Researcher: How does a nanobody grip a site where greasy side chains lie among polar groups and exposed backbone? Burying the former is favorable, but the latter need new partners when they lose water. The target is the ribonuclease P protein component from Rhodobacterales.

Target sequence: MFFTKESQPAADPQKNILARLSSRNQFIAVSKGHRAFCKGLIVQALPQHPINGKKIRVGFTCSKKVGNAVTRNRAKRRLREVARTILPISGFSGWDYVLIGRVQTTVGVSFAELKADLRQALLTIHTSTKI

Starting nanobody: QVQLVESGGGVVQAGGSLRLSCAASGSISRKAIMAWYRQAPGNVRRLVAAIMSADGYANYEDSVRGRFTISRDNAENTVSLQMNSLKPEDTAIYYCNVKQFSPGGGSETNSWGQGTQVTVSS

Predicted structure:
């Protein structure tokens, strides 16, 4: 929305806290953690081990059910853009997130709606008392 | 460590309104999630409403949506819950909660108030 001078983020908040998941084992582990279902995406999340630098790590998946390669690539690009916009501000350091594309809706909803969905998922995950 | 103090609880007739307030005695991170939970006798503590400090995005339990409004005031370090159209089922102890992350990889902190009683009589 907007910033106050006292709470201004760094010039590039992604540079300090946002990284990518890359290993199959990381994706498998996160798939067993918290989950939130929204119209435009599904989010999985898991706290990292308590050691090492505490970055936000994010991964992206789209199954072949989402569509052909062109459609899947577009879905992943939209998910990456939403993550880049929202997670540095509203995600928690020390957490892994996986954003999952959904049939039709990940490419079909407005970008504003997709951002709202990620915000909703984060609130759901981080106010849950269960895994 | 943030200390949280709730106020505004009390006894009210069904259909009435109350406004709960929660004051924090310290800095709240821009990445905090501020929330109200409630616990009725014999039940577990349950989420009522939550708001992201960063952008003011809020969410509500279905049973209170449209009746309750969570809001924050970053300048005064407060989070409030406006409760309208109260029902006897809303009777509970209401707890303020702040969840925040320490920069530099510290652990997530989860602060709770002591609770304020809300009683809705028919």
């Amino acid at each position: 929305m907007f910033f106050t001078k006292e709470s201004q983020p760094a010039a590039d908040p992604q540079k300090n806290i946002l990284a990518r998941l890359s290993s199959r084992n990381q994706f498998i582990a996160v798939s067993k953690g918290h989950r939130a279902f929204c119209k435009g995406l599904i989010v999985q999340a898991l706290p990292q081990h308590p050691i090492n630098g505490k970055k936000i790590r994010v991964g992206f998946t789209c199954s072949k059910k989402v569509g052909n390669a062109v459609t899947r690539n577009r879905a992943k690009r939209r998910l990456r853009e939403v993550a880049r916009t929202i997670l540095p501000i509203s995600g928690f350091s020390g957490w892994d997130y996986v954003l999952i594309g959904r049939v039709q809706t990940t490419v079909g909803v407005s970008f504003a709606e997709l951002k709202a969905d990620l915000r909703q998922a984060l609130l759901t995950i981080h106010t849950s008392t269960k895994i | 460590q943030v200390q949280l103090v709730e106020s505004g609880g009390g006894v009210v007739q069904a259909g009435g309104s109350l406004r709960l307030s929660c004051a924090a005695s310290g800095s709240i991170s821009r990445k905090a999630i501020m929330a109200w939970y409630r616990q009725a006798p014999g039940n577990v503590r349950r989420l009522v409403a939550a708001i992201m400090s960063a952008d003011g995005y809020a969410n509500y339990e279905d049973s209170v949506r449209g009746r309750f409004t969570i809001s924050r005031d970053n300048a005064e370090n407060t989070v409030s819950l406006q409760m309208n159209s109260l029902k006897p089922e809303d009777t509970a102890i209401y707890y303020c909660n702040v969840k925040q992350f320490s920069p530099g990889g510290g652990s997530e902190t989860n602060s709770w108030g002591q609770g304020t009683q809300v009683t809705v009589s028919s």

Modeller: It has to match both kinds of surface, across helices and loops. The structures are computed rather than measured, as is every verdict on whether binding rises, falls or holds. Numbering is sequential along each chain, not by an antibody scheme, and all substitutions are in the binder.

Researcher: What does Arg30Lys+Ile33Thr+Asn59Asp do?

Modeller: In the CDR1 loop, Arg30 has no steady contact, while Ile33 rests against target Phe92, Leu123 and His126. Asn59, in CDR2, meets target Gln120. Predicted affinity is far lower than the starting design's, and no reliable pose emerges, so the substitutions' effects cannot be separated.

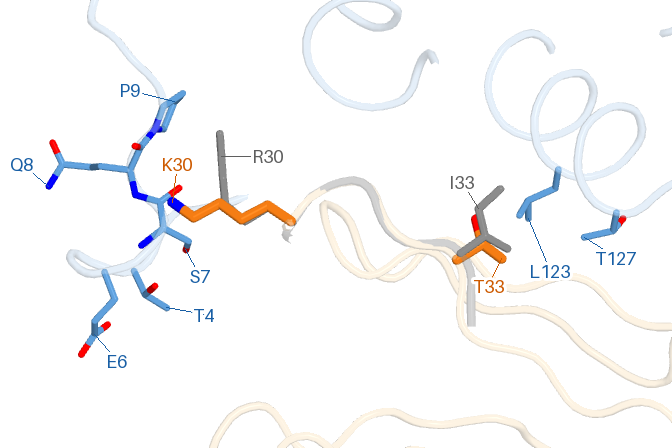
Ile33Thr and Arg30Lys are overlaid on the earlier pose with target residues including Leu123 and Thr127, old side chains in gray, new in orange and the target in blue. Each close-up shows one of several predicted models, with close polar atoms joined by dashes; the description keeps to bonds found in a majority of the models.

Researcher: And Arg30Asn+Lys31Ile+Ile51Tyr?

Modeller: Arg30 lacks a steady partner, but neighboring Lys31 hydrogen-bonds to the backbone of target Pro88 and Gly91 and touches Ile89. Ile51, in CDR2, grazes target Leu123. The combination is predicted to be harmful. None of the new residues makes steady contact, though binder Ala32, Ile33 and Asp55 gain some packing. Losing the lysine's bonds may contribute.

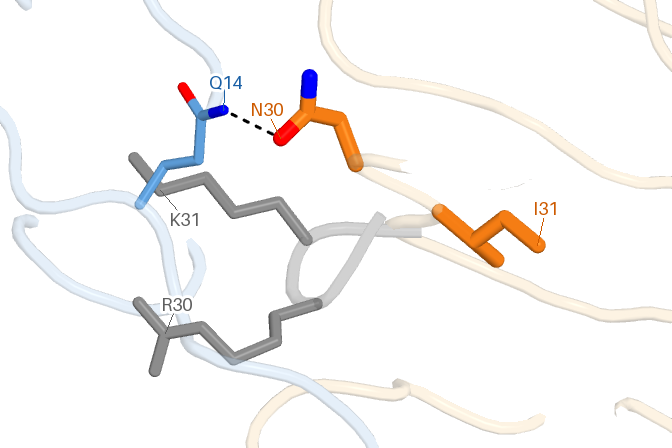
Lys31Ile and Arg30Asn are shown with target Gln14.

Researcher: What about Glu108Ser, in CDR3?

Modeller: Glu108 only brushes target Trp95. Predicted affinity is higher, making this the running best. Serine has no steady contact and binder Met52 loses target Leu122, so the contacts do not explain the gain. Removing an unpaired charge near an aromatic surface may help.

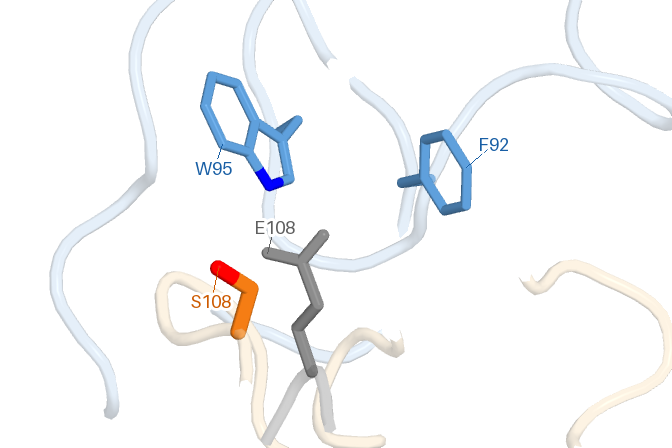
Glu108Ser is shown with target Phe92 and Trp95.

Researcher: With Ser108 in place, how does Gly106Ile fare?

Modeller: This CDR3 glycine skims target Pro47, Gln48, Ser93 and Gly94. The variant has lower predicted affinity. Isoleucine merely grazes target Pro50, so perhaps the loop needs glycine's small size or flexibility to lie close.

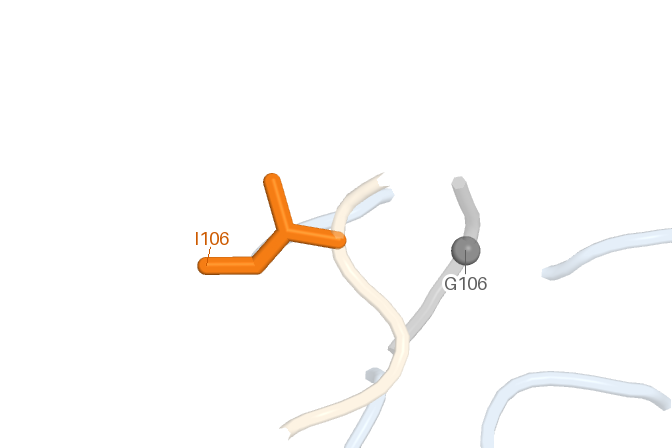
Gly106Ile is shown with no target residue near enough to draw.

Researcher: What happens with Ile33Lys?

Modeller: Ile33 sits against target Phe92, Leu123 and His126. Predicted affinity falls sharply, with no dependable pose. A charge probably suits this largely nonpolar patch poorly. The earlier variant with threonine here also fits a need for hydrophobic bulk, though it had other substitutions.

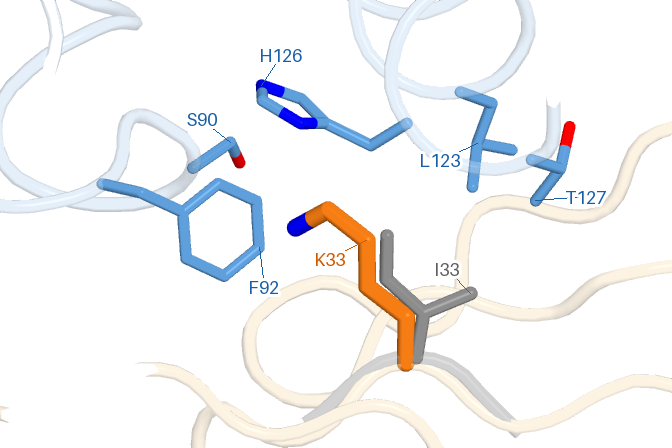
Ile33Lys is overlaid on the earlier pose beside target Phe92, Leu123 and His126.

Researcher: And Phe101Trp?

Modeller: Phe101, in CDR3, lies against target Phe92, Trp95 and His126. Tryptophan is predicted to be harmful. It keeps the first two contacts but loses His126, while binder Met52 trades target Phe92 for Leu122. The larger ring seems to fit this aromatic cluster less well.

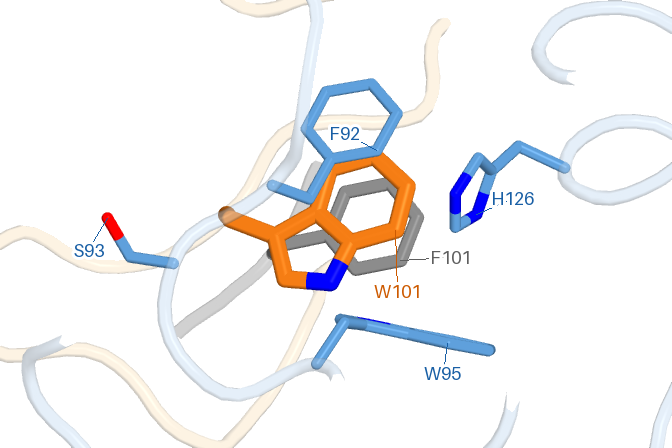
Phe101Trp is shown among target Phe92, Ser93, Trp95 and His126.

Researcher: How does Met52Tyr compare?

Modeller: Met52, in CDR2, contacts target Ser90, Phe92 and Leu123. Predicted affinity is much lower. Tyrosine hydrogen-bonds to the Ser90 backbone but loses Phe92. Binder Tyr57 gains a bond to the backbone of target Ala116, yet binder Ala54 loses target Ile89, and binder Asp55 its bond to target Ser90. A rigid ring probably unsettles neighbors that flexible methionine accommodates, costing more than the new bonds repay.

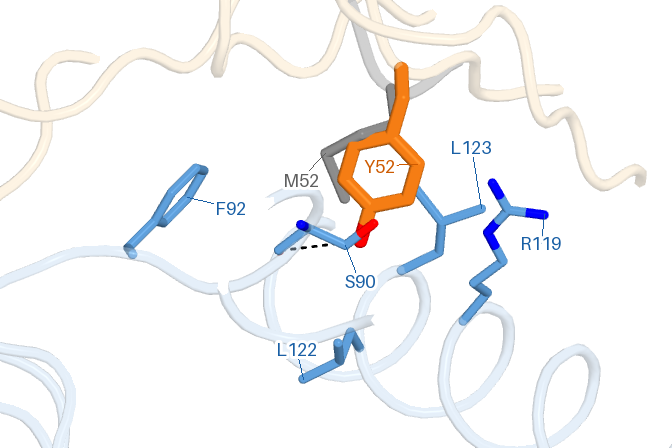
Met52Tyr is shown with target Ser90, Phe92 and Leu123.

Researcher: What of Asn59Pro?

Modeller: In the running best, Asn59 lightly touches target Gln120, Leu123 and Thr124. The substitution is predicted to be very harmful. Proline rests on Leu123, and binder Tyr57 bonds to target Gln120, but binder Lys99 swaps its bond to the target His126 backbone for packing against Thr127. Proline, rigid and lacking an amide hydrogen, may distort the binder's backbone.

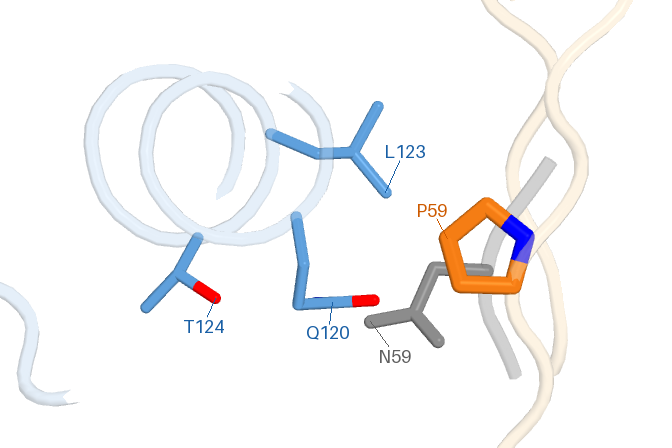
Asn59Pro is shown with target Gln120, Leu123 and Thr124.

Researcher: And Ala54Val, in CDR2?

Modeller: Ala54 touches target Ile89. Valine is predicted to be helpful and is carried forward. It keeps that contact, perhaps burying more nonpolar surface. In the binder's framework, Tyr37 moves its backbone bond from target Thr127 to Ser128 and meets Ile131, and Val44 reaches target Lys130. Binder Met52 loses target Ser90. The gain therefore need not be local.

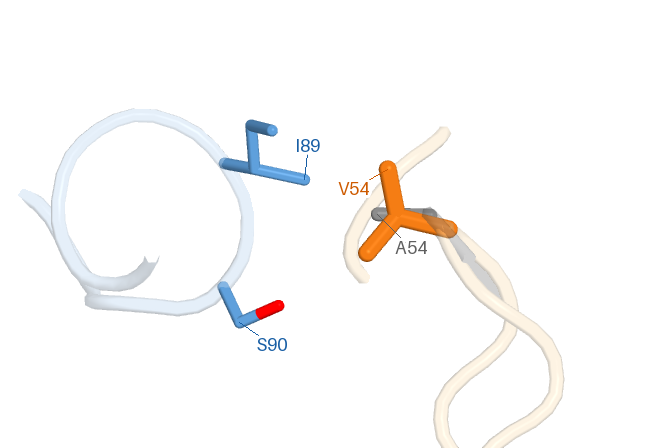
Ala54Val is shown beside target Ile89 and Ser90.

Researcher: What does Lys31Tyr+Ala50His+Val54Gln do?

Modeller: Lys31 bonds to the backbone of target Pro88 and Gly91 and touches Ile89 and Phe92. In CDR2, Ala50 meets target Leu123, and Val54 target Ile89. Predicted affinity rises, and all three substitutions enter the running best.

The pose shifts. Tyr31 lies against target Phe92 and Ser93. His50 keeps target Leu123 and adds packing and a hydrogen bond with Thr127. Gln54 contacts target Ser90 and Phe92 and bonds to the Gly91 backbone. Binder Ile33, Met52 and Tyr57 gain packing, while the recent Tyr37 and Val44 contacts disappear. Side chains that can both pack and hydrogen-bond plausibly suit this mixed surface, but none can take sole credit.

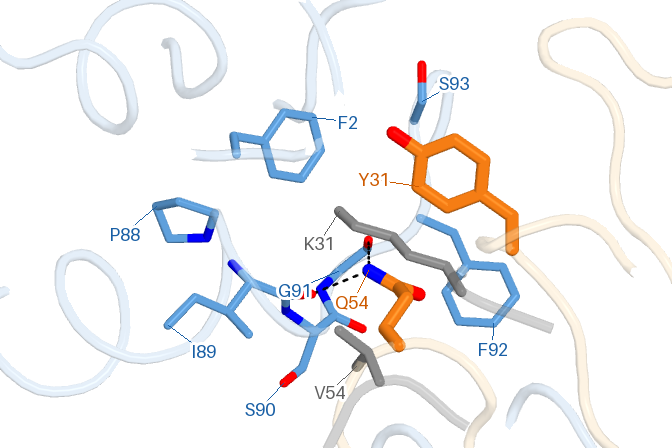
Lys31Tyr and Val54Gln are shown along target Pro88 to Ser93.

Researcher: From there, how does Tyr31Arg+Ile51Ala+Tyr57Gln fare?

Modeller: Tyr31 covers target Phe92 and Ser93, and Ile51 grazes target Leu123. Tyr57, in CDR2, lies along target Arg119, Gln120 and Leu123, bonding to Gln120. Predicted affinity is far lower, and the binder cannot be placed reliably. Losing two aromatic rings is a plausible cause, though neither is tested alone.

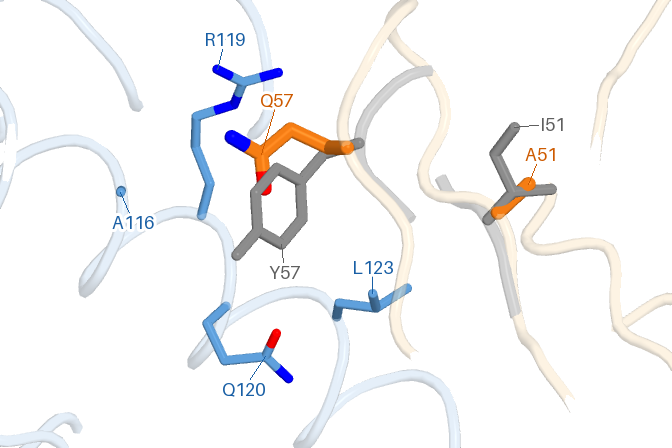
Tyr57Gln and Ile51Ala are overlaid on the earlier pose near target Arg119, Gln120 and Leu123.

Researcher: And Asp55Glu?

Modeller: Asp55, in CDR2, hydrogen-bonds to target Ser90 and forms a salt bridge with Arg119. A large loss of affinity is predicted, without a trustworthy pose. The charge is unchanged, so the extra methylene probably leaves the carboxylate badly placed for those partners.

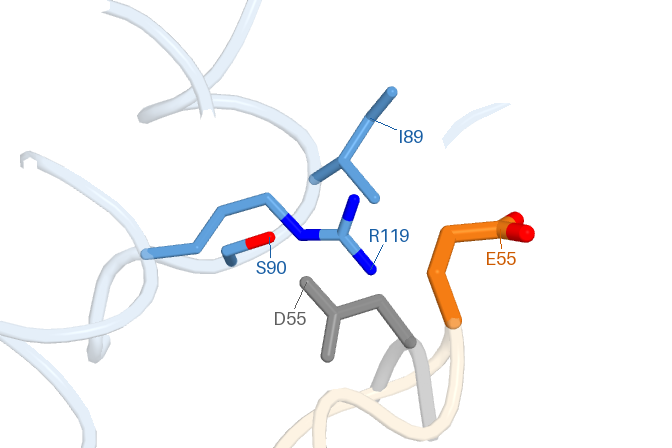
Asp55Glu is overlaid on the earlier pose near target Ile89, Ser90 and Arg119.

Researcher: What about Asp55Pro+Phe101Thr+Pro103Leu?

Modeller: Asp55 links target Ser90 and Arg119. Phe101 now contacts target Phe92, Trp95, His126, Thr129 and Ile131, and Pro103, also in CDR3, touches target Ser93. Together they are predicted to be very harmful. The pose is different: Pro55 and Leu103 have no steady partners, and Thr101 touches and bonds to target Thr127. Losing both the salt bridge and the aromatic packing probably undermines the earlier arrangement.

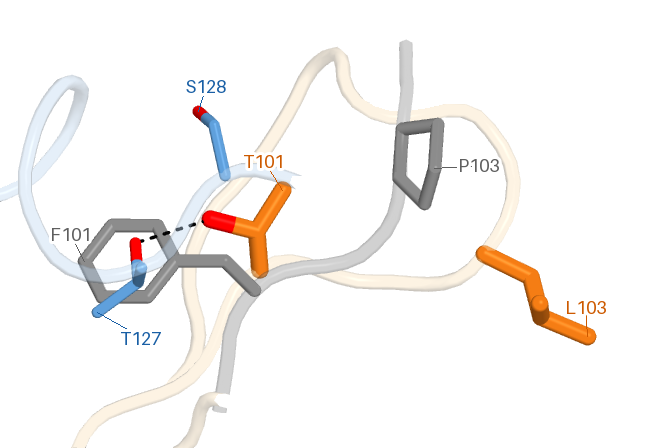
Phe101Thr and Pro103Leu are shown with target Thr127 and Ser128.

Researcher: How does Gln54Phe compare?

Modeller: Gln54 meets target Ser90 and Phe92 and bonds to the Gly91 backbone. The substitution is predicted to be harmless, with affinity about level, and glutamine stays. Phenylalanine rests on target Ile89 instead, as alanine and valine do. Nonpolar packing may offset the lost bond.

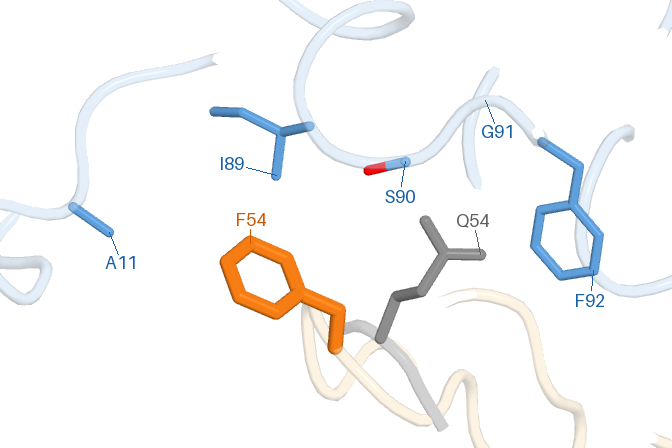
Gln54Phe is shown along target Ile89 to Phe92.

Researcher: And Asp55Ser?

Modeller: Asp55 still pairs with target Ser90 and Arg119. Predicted affinity drops steeply, and no convincing pose is found. Serine can hydrogen-bond but cannot form a salt bridge. Alongside the glutamate and proline variants, this suggests that both charge and reach matter.

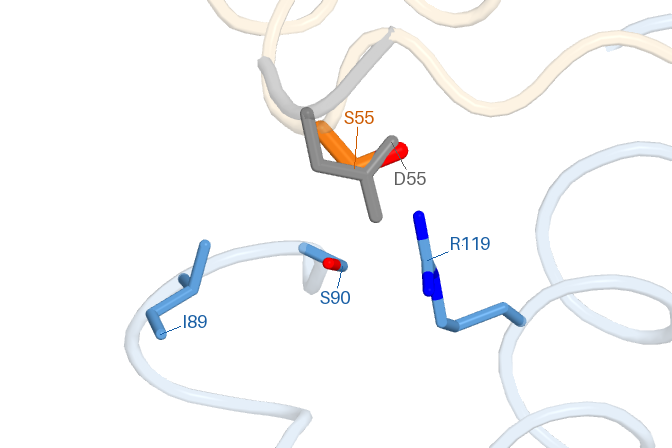
Asp55Ser is overlaid on the earlier pose near target Ile89, Ser90 and Arg119.

Researcher: Which design is best overall?

Modeller: The one carrying Lys31Tyr+Ala50His+Ala54Gln+Glu108Ser relative to the start. Its predicted affinity is far higher than the starting design's, and its interface is modelled with confidence.

Final sequence: QVQLVESGGGVVQAGGSLRLSCAASGSISRYAIMAWYRQAPGNVRRLVAHIMSQDGYANYEDSVRGRFTISRDNAENTVSLQMNSLKPEDTAIYYCNVKQFSPGGGSSTNSWGQGTQVTVSS

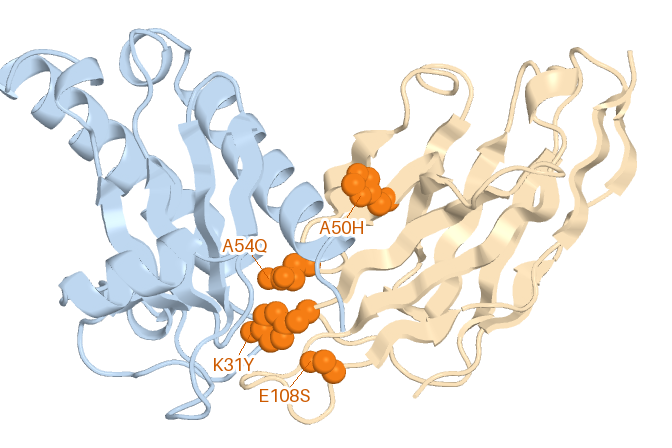
The final complex is shown with the target pale blue, the binder pale orange and side chains that differ from the start as orange spheres.

Researcher: So what does this target want from a binder?

Modeller: The predictions favor a hydrophobic center over target Phe92, Leu123 and His126, supplied by the binder's branched Ile33, flexible Met52 and aromatic Phe101. Beside it, they favor a short acid, Asp55, joining target Ser90 and Arg119.

Around these, they favor side chains with both packing surface and polar groups: Tyr31 on target Phe92, His50 on target Thr127 and Tyr57 on target Gln120, although that evidence comes from combined substitutions. Binder position 54 is more permissive, with glutamine and phenylalanine about equal, and serine is preferred to glutamate at 108.

They argue against a charge at binder position 33, bulkier residues at 52, 101 or 106, proline at 59, and lengthening or neutralizing Asp55. An added hydrogen bond does not by itself raise predicted affinity, particularly when neighboring contacts are lost.